Antibody substitutions against a DUF192 domain-containing protein

The target is a DUF192 domain-containing protein from Advenella.

Target sequence: MTAARVSVPGSAVANVALQIRGHALTAEVADTDPLRASGLMHRRTLAPDHGMLFVFPDDQQRCFWMKNTLIPLSIAFIDKHGTIVALDDMQPLSEASHCSGAQARYALEVNRGWFHRHSIRVGDNIRAVLPDSLPIARDGLPATQQ

Starting antibody Fv, numbered sequentially along each chain: VH: QVQLVQSGAEVKKPGSSVKVSCKASGGSLIDNKASWVRQAPGQGLEWMGWIFPIGGKTNYAQKFQGRVIITADESSNTAYMELNSLKSEDTAVYYCAKEDEDGSRVDPDKRAFAFAIWGQGTMVTVSS VL: DIVLTQTPLSLPVSLGDQASISCRSSQSPPLSNGNSFIHWYLQKPGQSPKLLIYKASNRFSGVPDRFSGSGSGTDFTLKISRVEAEDLGVYFCSQGKLSSPATFGAGTKLELK

This is the structural model for those sequences.
Amino acid sequence: MTAARVSVPGSAVANVALQIRGHALTAEVADTDPLRASGLMHRRTLAPDHGMLFVFPDDQQRCFWMKNTLIPLSIAFIDKHGTIVALDDMQPLSEASHCSGAQARYALEVNRGWFHRHSIRVGDNIRAVLPDSLPIARDGLPATQQ
Amino acid sequence: QVQLVQSGAEVKKPGSSVKVSCKASGGSLIDNKASWVRQAPGQGLEWMGWIFPIGGKTNYAQKFQGRVIITADESSNTAYMELNSLKSEDTAVYYCAKEDEDGSRVDPDKRAFAFAIWGQGTMVTVSS
Amino acid sequence: DIVLTQTPLSLPVSLGDQASISCRSSQSPPLSNGNSFIHWYLQKPGQSPKLLIYKASNRFSGVPDRFSGSGSGTDFTLKISRVEAEDLGVYFCSQGKLSSPATFGAGTKLELK
């Protein structure tokens, strides 16, 4: 018999360990509408090699803007296969729209310049390391599977 | 639902100043731009400016540049519009307004981009 | 600056009439997504303006389907298929993306004959 489990009350932000071209990144997971809507708003800093992975329930063109977002960010738009389809840099508090131009299942936000510093380009693949599969959006499941 | 409640009517003399408040309830005013629009008696609507409370960035209509100061106070969930050097032409109802959106990072082009939420208005009368 | 010209300035109607209000912009809005940022508001006597139509043709939540908006480029129209007493008031068109200065038309008063 395994050791007794301790219930964890309340909500906690899930994290995923990612690798892109051999570079490690720890990302908070935004996999529901409220979490995606908030994103990295109001944050004053983002730790080096940390980011946020936005997880969508379907494949569509995705558009982001820097509403209430104080940190200079770069964004990668990623298809359902984990392939980066677009990269962009975003100005704090800007109302400019930044769109994938192609269908995307994920978006990954990091400190501005992180992708460039690691020579990450469109066509590169992201991998989940811990857990070892890319997350699935919680709000996209059919009612019978929830 | 977000509601905007403004301060009461004011009567002012020419050359003085007025400061109108706009308090939000049922949601955060500070997370979105707050705009001020005025309407002189029998006249149309005239945009005065906005504040983006995060970072304090403002944008004023050229007509009011140098006379208007728009501020926001996060702790009280209140925006303010101060208009200085009042003239009789400044007699108007002053409205605060904002769009309906709650500040989503995603799908910015699905927003209304319109003033969906208005305060009740504050009558400011400037007379000698 | 963009100037919005509304016509007519006064529109006398009988209840049940169809009504049509025009808004002409001095310049085409610069839109990359194909949406025109023209909005319509109704102000009833003694009340704050209320949003009816946003981005030329989208009805705002709770707005009856007798209201419709159309247009592109520089010419925009608000239609009311059957005027009701609660529709009386002043209609304003507006241009703006909220990130830039907003502009309002002079208004069209919808009133009983």
């Amino acid at each position: 018999m395994t050791a007794a489990r301790v219930s964890v009350p309340g909500s906690a932000v899930a994290n995923v360990a990612l690798q892109i071209r051999g570079h490690a990144l720890t990302a908070e997971v935004a996999d529901t509408d409220p979490l995606r809507a908030s994103g990295l708003m109001h944050r004053r800093t983002l730790a080096p090699d940390h980011g946020m992975l936005f997880v969508f329930p379907d494949d569509q063109q995705r558009c982001f803007w820097m509403k209430n977002t104080l940190i200079p960010l770069s964004i990668a738009f990623i298809d359902k296969h984990g392939t980066i389809v677009a990269l962009d840099d975003m100005q704090p508090l800007s109302e400019a729209s930044h769109c994938s131009g192609a269908q995307a299942r994920y978006a990954l936000e990091v400190n501005r310049g992180w992708f460039h510093r690691h020579s990450i380009r469109v066509g590169d693949n992201i991998r989940a390391v811990l857990p070892d599969s890319l997350p699935i959006a919680r709000d996209g499941l059919p009612a019978t599977q929830q | 639902q977000v509601q905007l409640v403004q301060s009461g009517a004011e009567v002012k003399k020419p050359g003085s100043s007025v400061k109108v408040s706009c308090k939000a309830s049922g949601g955060s005013l500070i997370d979105n731009k707050a705009s001020w629009v005025r309407q002189a008696p029998g006249q149309g609507l005239e945009w005065m400016g906005w504040i983006f409370p995060i970072g304090g960035k403002t944008n004023y209509a050229q007509k009011f540049q140098g006379r208007v100061i728009i501020t926001a106070d996060e702790s009280s969930n209140t925006a303010y519009m101060e208009l200085n050097s009042l003239k009789s032409e400044d007699t108007a109802v002053y409205y605060c307004a904002k769009e309906d959106e709650d500040g989503s990072r995603v799908d910015p082009d699905k927003r209304a981009f319109a003033f969906a939420i208005w305060g009740q208005g504050t009558m400011v009368t400037v007379s000698s | 600056d963009i100037v919005l010209t509304q016509t007519p300035l006064s529109l006398p109607v009988s209840l049940g009439d169809q009504a049509s209000i025009s808004c002409r912009s001095s310049q085409s809005p610069p839109l990359s997504n194909g949406n025109s940022f023209i909005h319509w508001y109704l102000q009833k006597p003694g009340q704050s303006p209320k949003l009816l139509i946003y981005k030329a043709s989208n009805r705002f939540s709770g707005v009856p389907d007798r209201f419709s908006g159309s247009g592109s480029g520089t010419d925009f129209t608000l239609k009311i298929s059957r005027v009701e007493a609660e529709d009386l008031g002043v209609y304003f068109c507006s241009q703006g993306k909220l990130s830039s200065p907003a502009t309002f038309g002079a208004g069209t008063k919808l009133e009983l004959k």

All structures and all shifts in binding described here come from computation, and none has been checked by experiment.

Round 1. Problem: What is the predicted verdict on heavy-chain Asp31→Lys: a help, a hindrance, or neither? Solution: A hindrance. In the starting design, this CDR-H1 aspartate makes a backbone hydrogen bond to target Asn68. The lysine variant cannot be placed reliably on the target, so its contacts are unknown. Lysine has the same backbone, which suggests that the trouble lies with the longer side chain or the reversed charge. The starting design remains the working design.

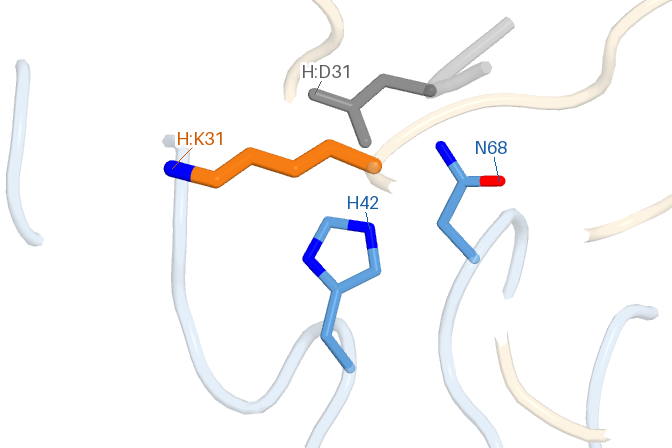
Heavy-chain Asp31→Lys beside target His42 and Asn68, with the old side chain in gray, the new one in orange and target residues in blue. Throughout, dashed lines are the polar contacts of just the one model drawn; the text goes by what most predictions agree on, which may be fewer bonds.

Round 2. Problem: Is predicted binding gained or reduced with heavy-chain Asp107→Gln? Solution: Reduced. Asp107, in CDR-H3, pairs with target Cys63 through a backbone-to-backbone hydrogen bond, and with glutamine the model finds no dependable arrangement of the complex. The contacts do not say why, though aspartate may help hold the loop in the shape that this pairing requires. Asp107 stays.

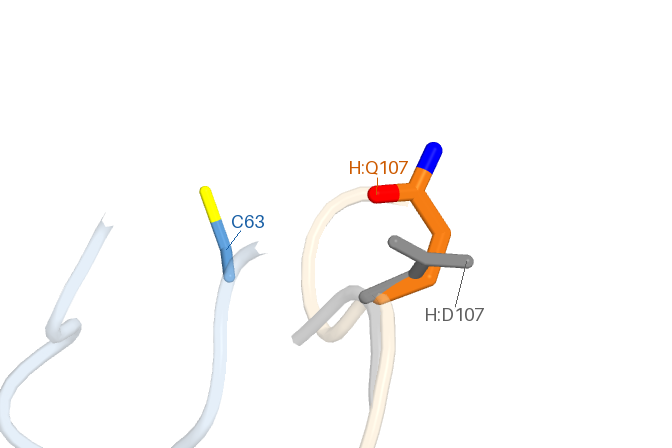
Heavy-chain Asp107→Gln beside target Cys63.

Round 3. Problem: Would heavy-chain Asp109→Gly hurt how this antibody sticks to the target? Solution: Yes, it is predicted to hurt. This CDR-H3 aspartate only grazes target Ser97, yet the glycine variant's position on the target is uncertain. With so little direct contact to lose, a plausible cause is that glycine makes the loop too flexible. The substitution is dropped.

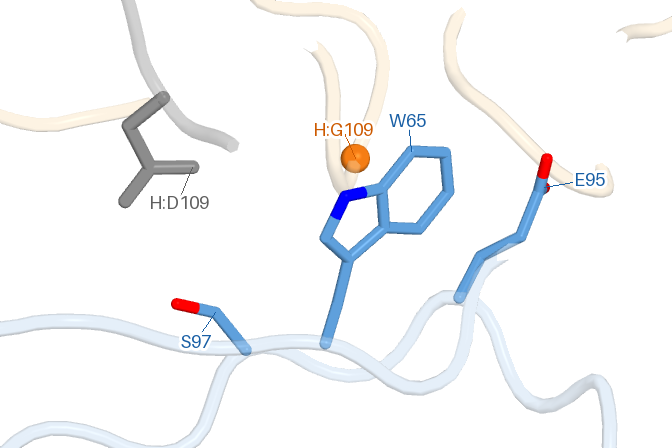
Heavy-chain Asp109→Gly, with the variant laid onto the earlier design's pose, near target Trp65, Glu95 and Ser97.

Round 4. Problem: Is heavy-chain Phe52→Tyr an upgrade? Solution: Yes, a predicted upgrade. Phenylalanine at this CDR-H2 position makes only faint contact with target Lys67, Asn68 and Leu93. Tyrosine packs against Leu93 and hydrogen-bonds to Asn68, including its backbone, while heavy-chain Phe113 gains contact with target Trp65. A ring tipped with a hydroxyl seems well suited to a patch where a greasy leucine lies near polar groups. Tyr52 enters the working design.

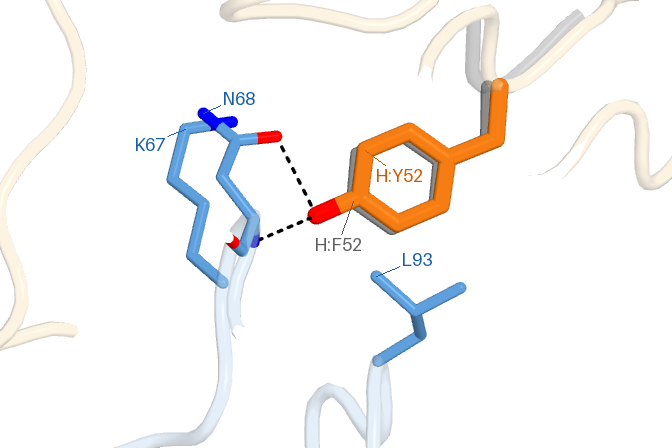
Heavy-chain Phe52→Tyr beside target Lys67, Asn68 and Leu93.

Round 5. Problem: Does the model count heavy-chain Arg105→Trp as a help, a hindrance, or neither? Solution: A major hindrance. Arg105 is the most richly connected residue of CDR-H3. It pairs backbone to backbone with target Ala37 and Trp65 and packs against Ala37, Met41 and Thr69. It also hydrogen-bonds to Thr69 and the Trp65 backbone, and forms a salt bridge with target Glu109. The tryptophan variant yields no trustworthy placement. A broad, neutral ring probably cannot stand in for a slender chain ending in a charged group with several hydrogen-bond donors. Arg105 is retained.

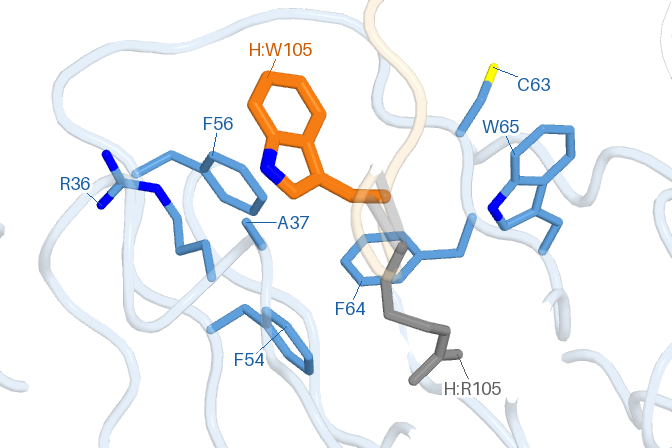
Heavy-chain Arg105→Trp among target Arg36, Ala37, Phe54, Phe56, Cys63, Phe64 and Trp65.

Round 6. Problem: With light-chain Leu98→Asp, is binding expected to be gained or reduced? Solution: Reduced. The CDR-L3 leucine just brushes target Glu95, and aspartate brushes both Glu95 and Trp65. Elsewhere, heavy-chain Tyr52 gains packing on target Lys67, but heavy-chain Lys33 comes close to that same positive charge, and heavy-chain Pro108 loses contact with target Phe64. Placing an acid near Glu95 may be unfavorable, although these light contacts leave the cause unsettled. The working design keeps Leu98.

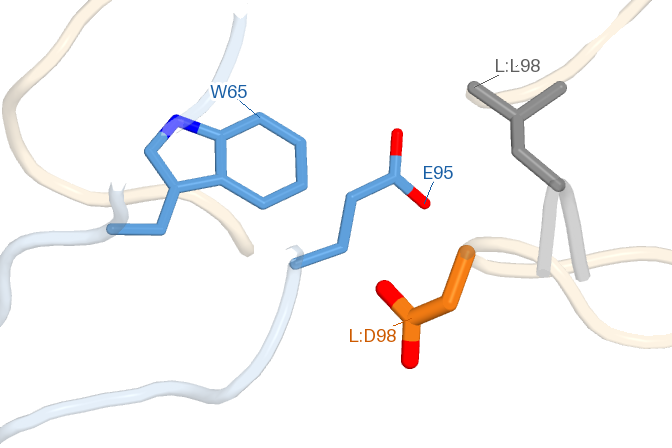
Light-chain Leu98→Asp near target Trp65 and Glu95.

Round 7. Problem: Would heavy-chain Arg111→Tyr weaken the antibody's hold on the target? Solution: No, it is predicted to help. In CDR-H3, Arg111 lies against target Trp65 and Lys67, putting two positive charges close together. Tyrosine packs on both residues without that repulsion, which likely explains the gain. Heavy-chain Glu74, in the framework, also picks up a salt bridge with target Arg44. The improvement comes even though heavy-chain Asp31 and Tyr52 lose their hydrogen bonds to target Asn68. Tyr111 is carried forward alongside Tyr52.

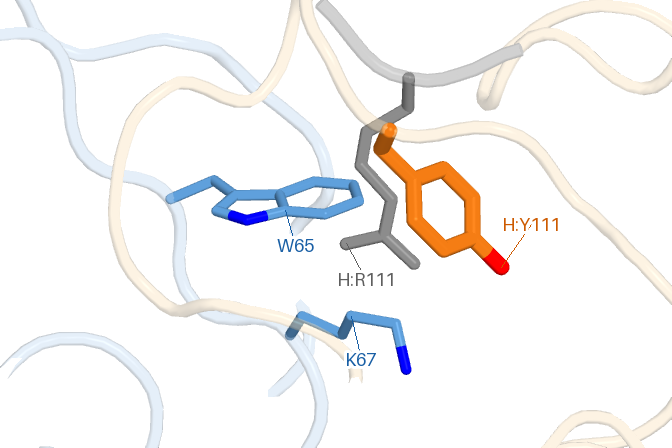
Heavy-chain Arg111→Tyr beside target Trp65 and Lys67.

Round 8. Problem: Is heavy-chain Tyr52→Asn an upgrade? Solution: No, it is predicted to be a steep downgrade. Tyrosine packs against target Leu93, which the shorter asparagine hardly reaches. The salt bridge from heavy-chain Glu74 to target Arg44 disappears too, as does the packing of heavy-chain Tyr111 on target Trp65. Taken with round 4, this suggests that polarity alone is not enough: the position seems to need the ring's reach and surface, with the hydroxyl as an added benefit. Tyr52 remains.

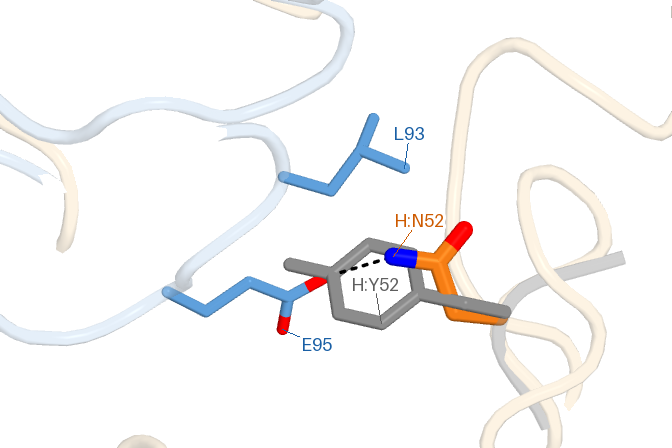
Heavy-chain Tyr52→Asn, with the old binder laid onto the new pose, near target Leu93 and Glu95.

Round 9. Problem: Would you expect heavy-chain Arg105→Ile to be a help, a hindrance, or neither? Solution: A severe hindrance, by prediction. Arginine ties together target Ala37, Met41, Trp65, Thr69 and Glu109, whereas the isoleucine variant cannot be positioned with any assurance. Isoleucine offers a greasy surface, but it is short and its side chain can form neither hydrogen bonds nor a salt bridge. Since both a large and a smaller hydrophobic residue fare badly here, arginine's reach and charged tip appear to be what matter. The working design is unchanged.

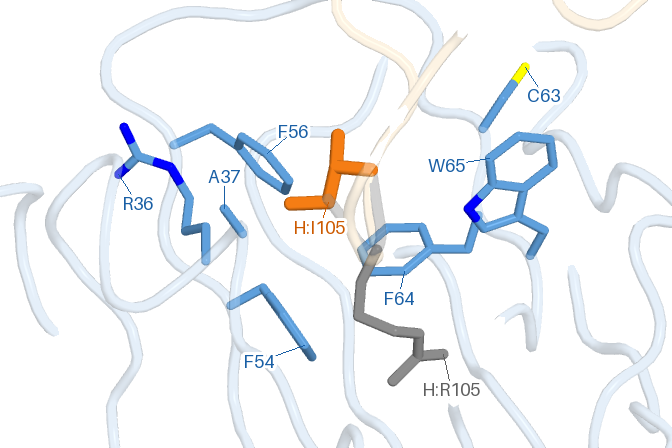
Heavy-chain Arg105→Ile among target Arg36, Ala37, Phe54, Phe56, Cys63, Phe64 and Trp65.

Round 10. Problem: Is modelled binding gained or reduced with heavy-chain Gly55→Arg? Solution: Greatly reduced. This CDR-H2 glycine makes only glancing contact with target Leu93, and with arginine the predicted complex becomes unreliable. There may be no room for a long side chain, or the loop may depend on a backbone bend that glycine adopts most easily. The contacts cannot distinguish these explanations. Gly55 is kept.

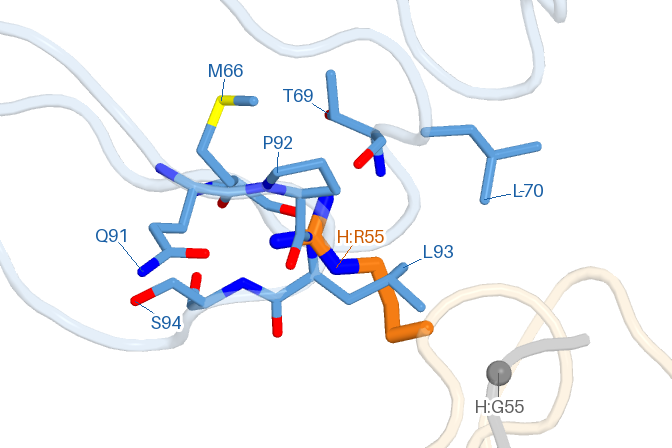
Heavy-chain Gly55→Arg, with the variant laid onto the earlier design's pose, near target Met66, Thr69, Leu70, Pro92 and Leu93.

Round 11. Problem: Would heavy-chain Gly103→Val hurt how the antibody sticks? Solution: No, it should help, according to the prediction. Glycine at this CDR-H3 position scarcely meets target Ala37, Met41 and Lys67. Valine packs against Met41 and Lys67, apparently filling spare room with a compact group that suits methionine and the hydrocarbon stem of lysine. Heavy-chain Asp31 also recovers its backbone hydrogen bond to target Asn68, while heavy-chain Tyr52 and Ile54 gain packing on target Lys67 and His42, respectively. Val103 joins Tyr52 and Tyr111 in the working design.

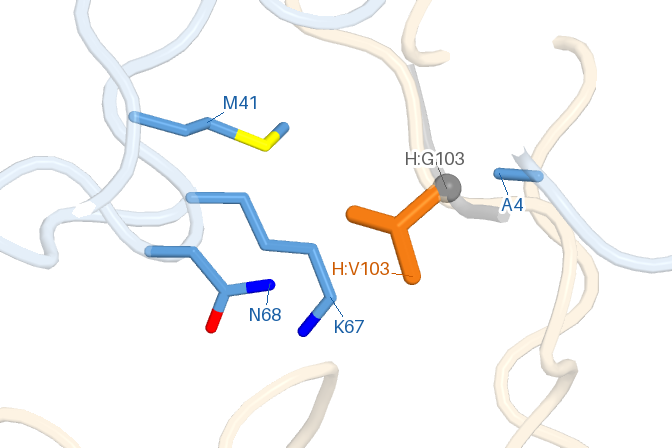
Heavy-chain Gly103→Val near target Ala4, Met41, Lys67 and Asn68.

Round 12. Problem: Is heavy-chain Val106→Tyr an upgrade? Solution: No, a predicted downgrade. This CDR-H3 valine rests against target Phe56 and Phe64. Tyrosine keeps both contacts and adds target Arg36, but other residues shift. Heavy-chain Arg105 trades packing on target Ala37 for Phe64, and heavy-chain Tyr52 and Lys57 lose their packing on target Lys67 and Leu93, respectively. The larger ring may push the antibody out of its earlier fit, costing more than the extra contact is worth. Val106 stays.

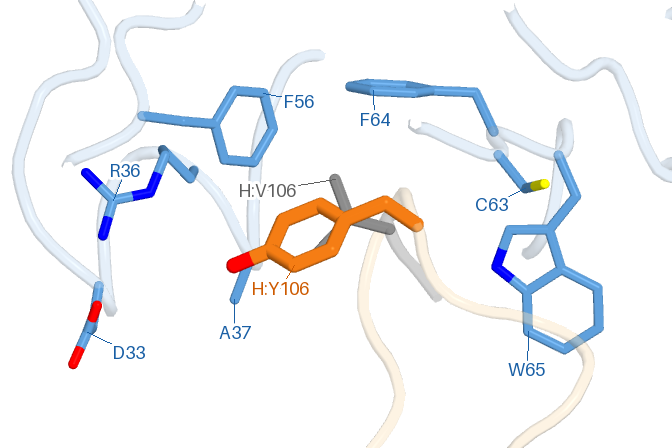
Heavy-chain Val106→Tyr among target Arg36, Ala37, Phe56, Cys63, Phe64 and Trp65.

Round 13. Problem: What is the computed verdict on heavy-chain Asp102→Leu: a help, a hindrance, or neither? Solution: A hindrance. Neither residue keeps a stable contact with the target from this spot in CDR-H3, so direct interactions do not explain the result. Heavy-chain Tyr52 again loses packing on target Lys67, and heavy-chain Lys57 on target Leu93, which may reflect an indirect effect through loop shape. The substitution is not adopted.

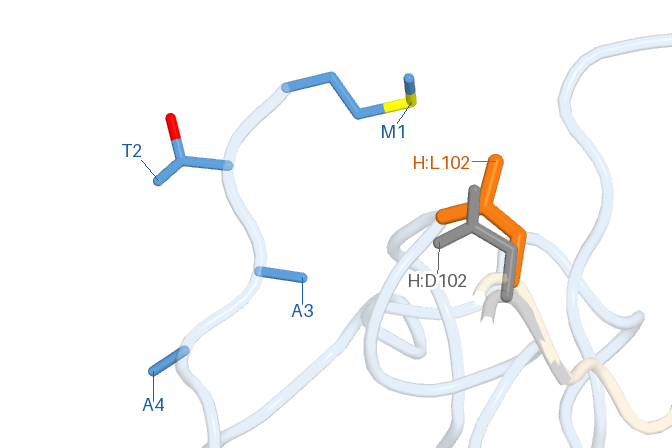
Heavy-chain Asp102→Leu, shown with target Met1, Thr2, Ala3 and Ala4.

Round 14. Problem: Is predicted binding gained or reduced with heavy-chain Pro108→Trp? Solution: Sharply reduced. Proline in CDR-H3 sits against target Cys63, Phe64, Trp65 and Ser97, and tryptophan touches the same residues. However, neighboring heavy-chain Asp107 loses its backbone pairing with Cys63, and heavy-chain Lys57 comes away from target Leu93. Proline's compact, rigid ring probably holds the loop where that backbone bond can form, which a bulky replacement seems unable to do. Pro108 is retained.

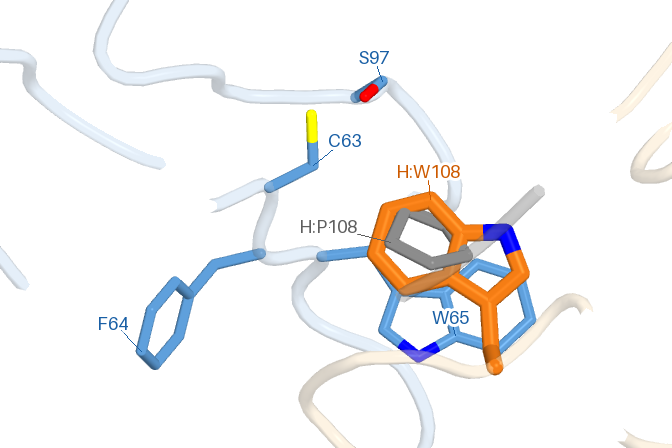
Heavy-chain Pro108→Trp beside target Cys63, Phe64, Trp65 and Ser97.

The best design overall is the working design from round 11, carrying heavy-chain Phe52→Tyr/Gly103→Val/Arg111→Tyr. It is predicted to bind far better than the starting antibody, with moderate confidence in the modelled interface.

Final sequence: VH: QVQLVQSGAEVKKPGSSVKVSCKASGGSLIDNKASWVRQAPGQGLEWMGWIYPIGGKTNYAQKFQGRVIITADESSNTAYMELNSLKSEDTAVYYCAKEDEDVSRVDPDKYAFAFAIWGQGTMVTVSS VL: DIVLTQTPLSLPVSLGDQASISCRSSQSPPLSNGNSFIHWYLQKPGQSPKLLIYKASNRFSGVPDRFSGSGSGTDFTLKISRVEAEDLGVYFCSQGKLSSPATFGAGTKLELK

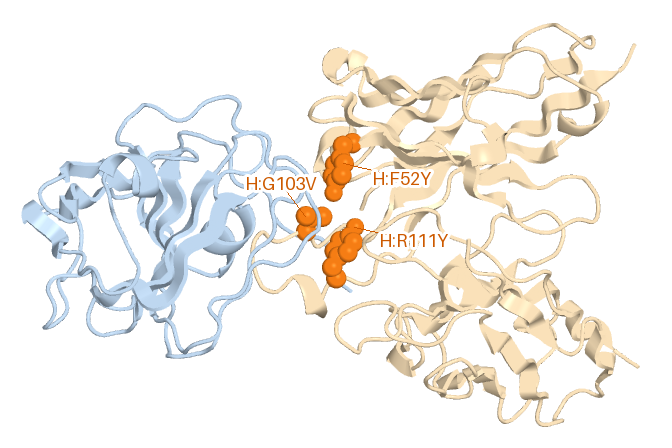
The whole final complex, with the target in pale blue, the binder in pale orange and the side chains that differ from the start as orange spheres.

For this target, the predictions favor a CDR-H3 that pairs its backbone with target Ala37, Cys63 and Trp65. Heavy-chain Arg105 anchors that loop, reaching target Thr69 and Glu109. Compact nonpolar residues suit the nearby heavy-chain positions: Val103 against target Met41 and Lys67, Val106 against Phe56 and Phe64, and Pro108 along Cys63 to Trp65. Tyrosine is favored at heavy-chain 111, over target Trp65 and Lys67. It is also favored at heavy-chain 52, where in the final model it packs on target Lys67, Asn68 and Leu93 and hydrogen-bonds to Lys67 and Glu95. Salt bridges from heavy-chain Lys33 to target Glu95 and from heavy-chain Glu74 to target Arg44 are also present, though neither is tested directly.

The predictions disfavor hydrophobic replacements for heavy-chain Arg105, large rings at heavy-chain 106 and 108, a small polar residue at 52, and a positive charge at 111 beside target Lys67. They also favor keeping heavy-chain Gly55, the heavy-chain aspartates at 31, 102, 107 and 109, and light-chain Leu98. Each is tested with only one replacement, but together they suggest that a side chain can matter even when it makes little contact with the target.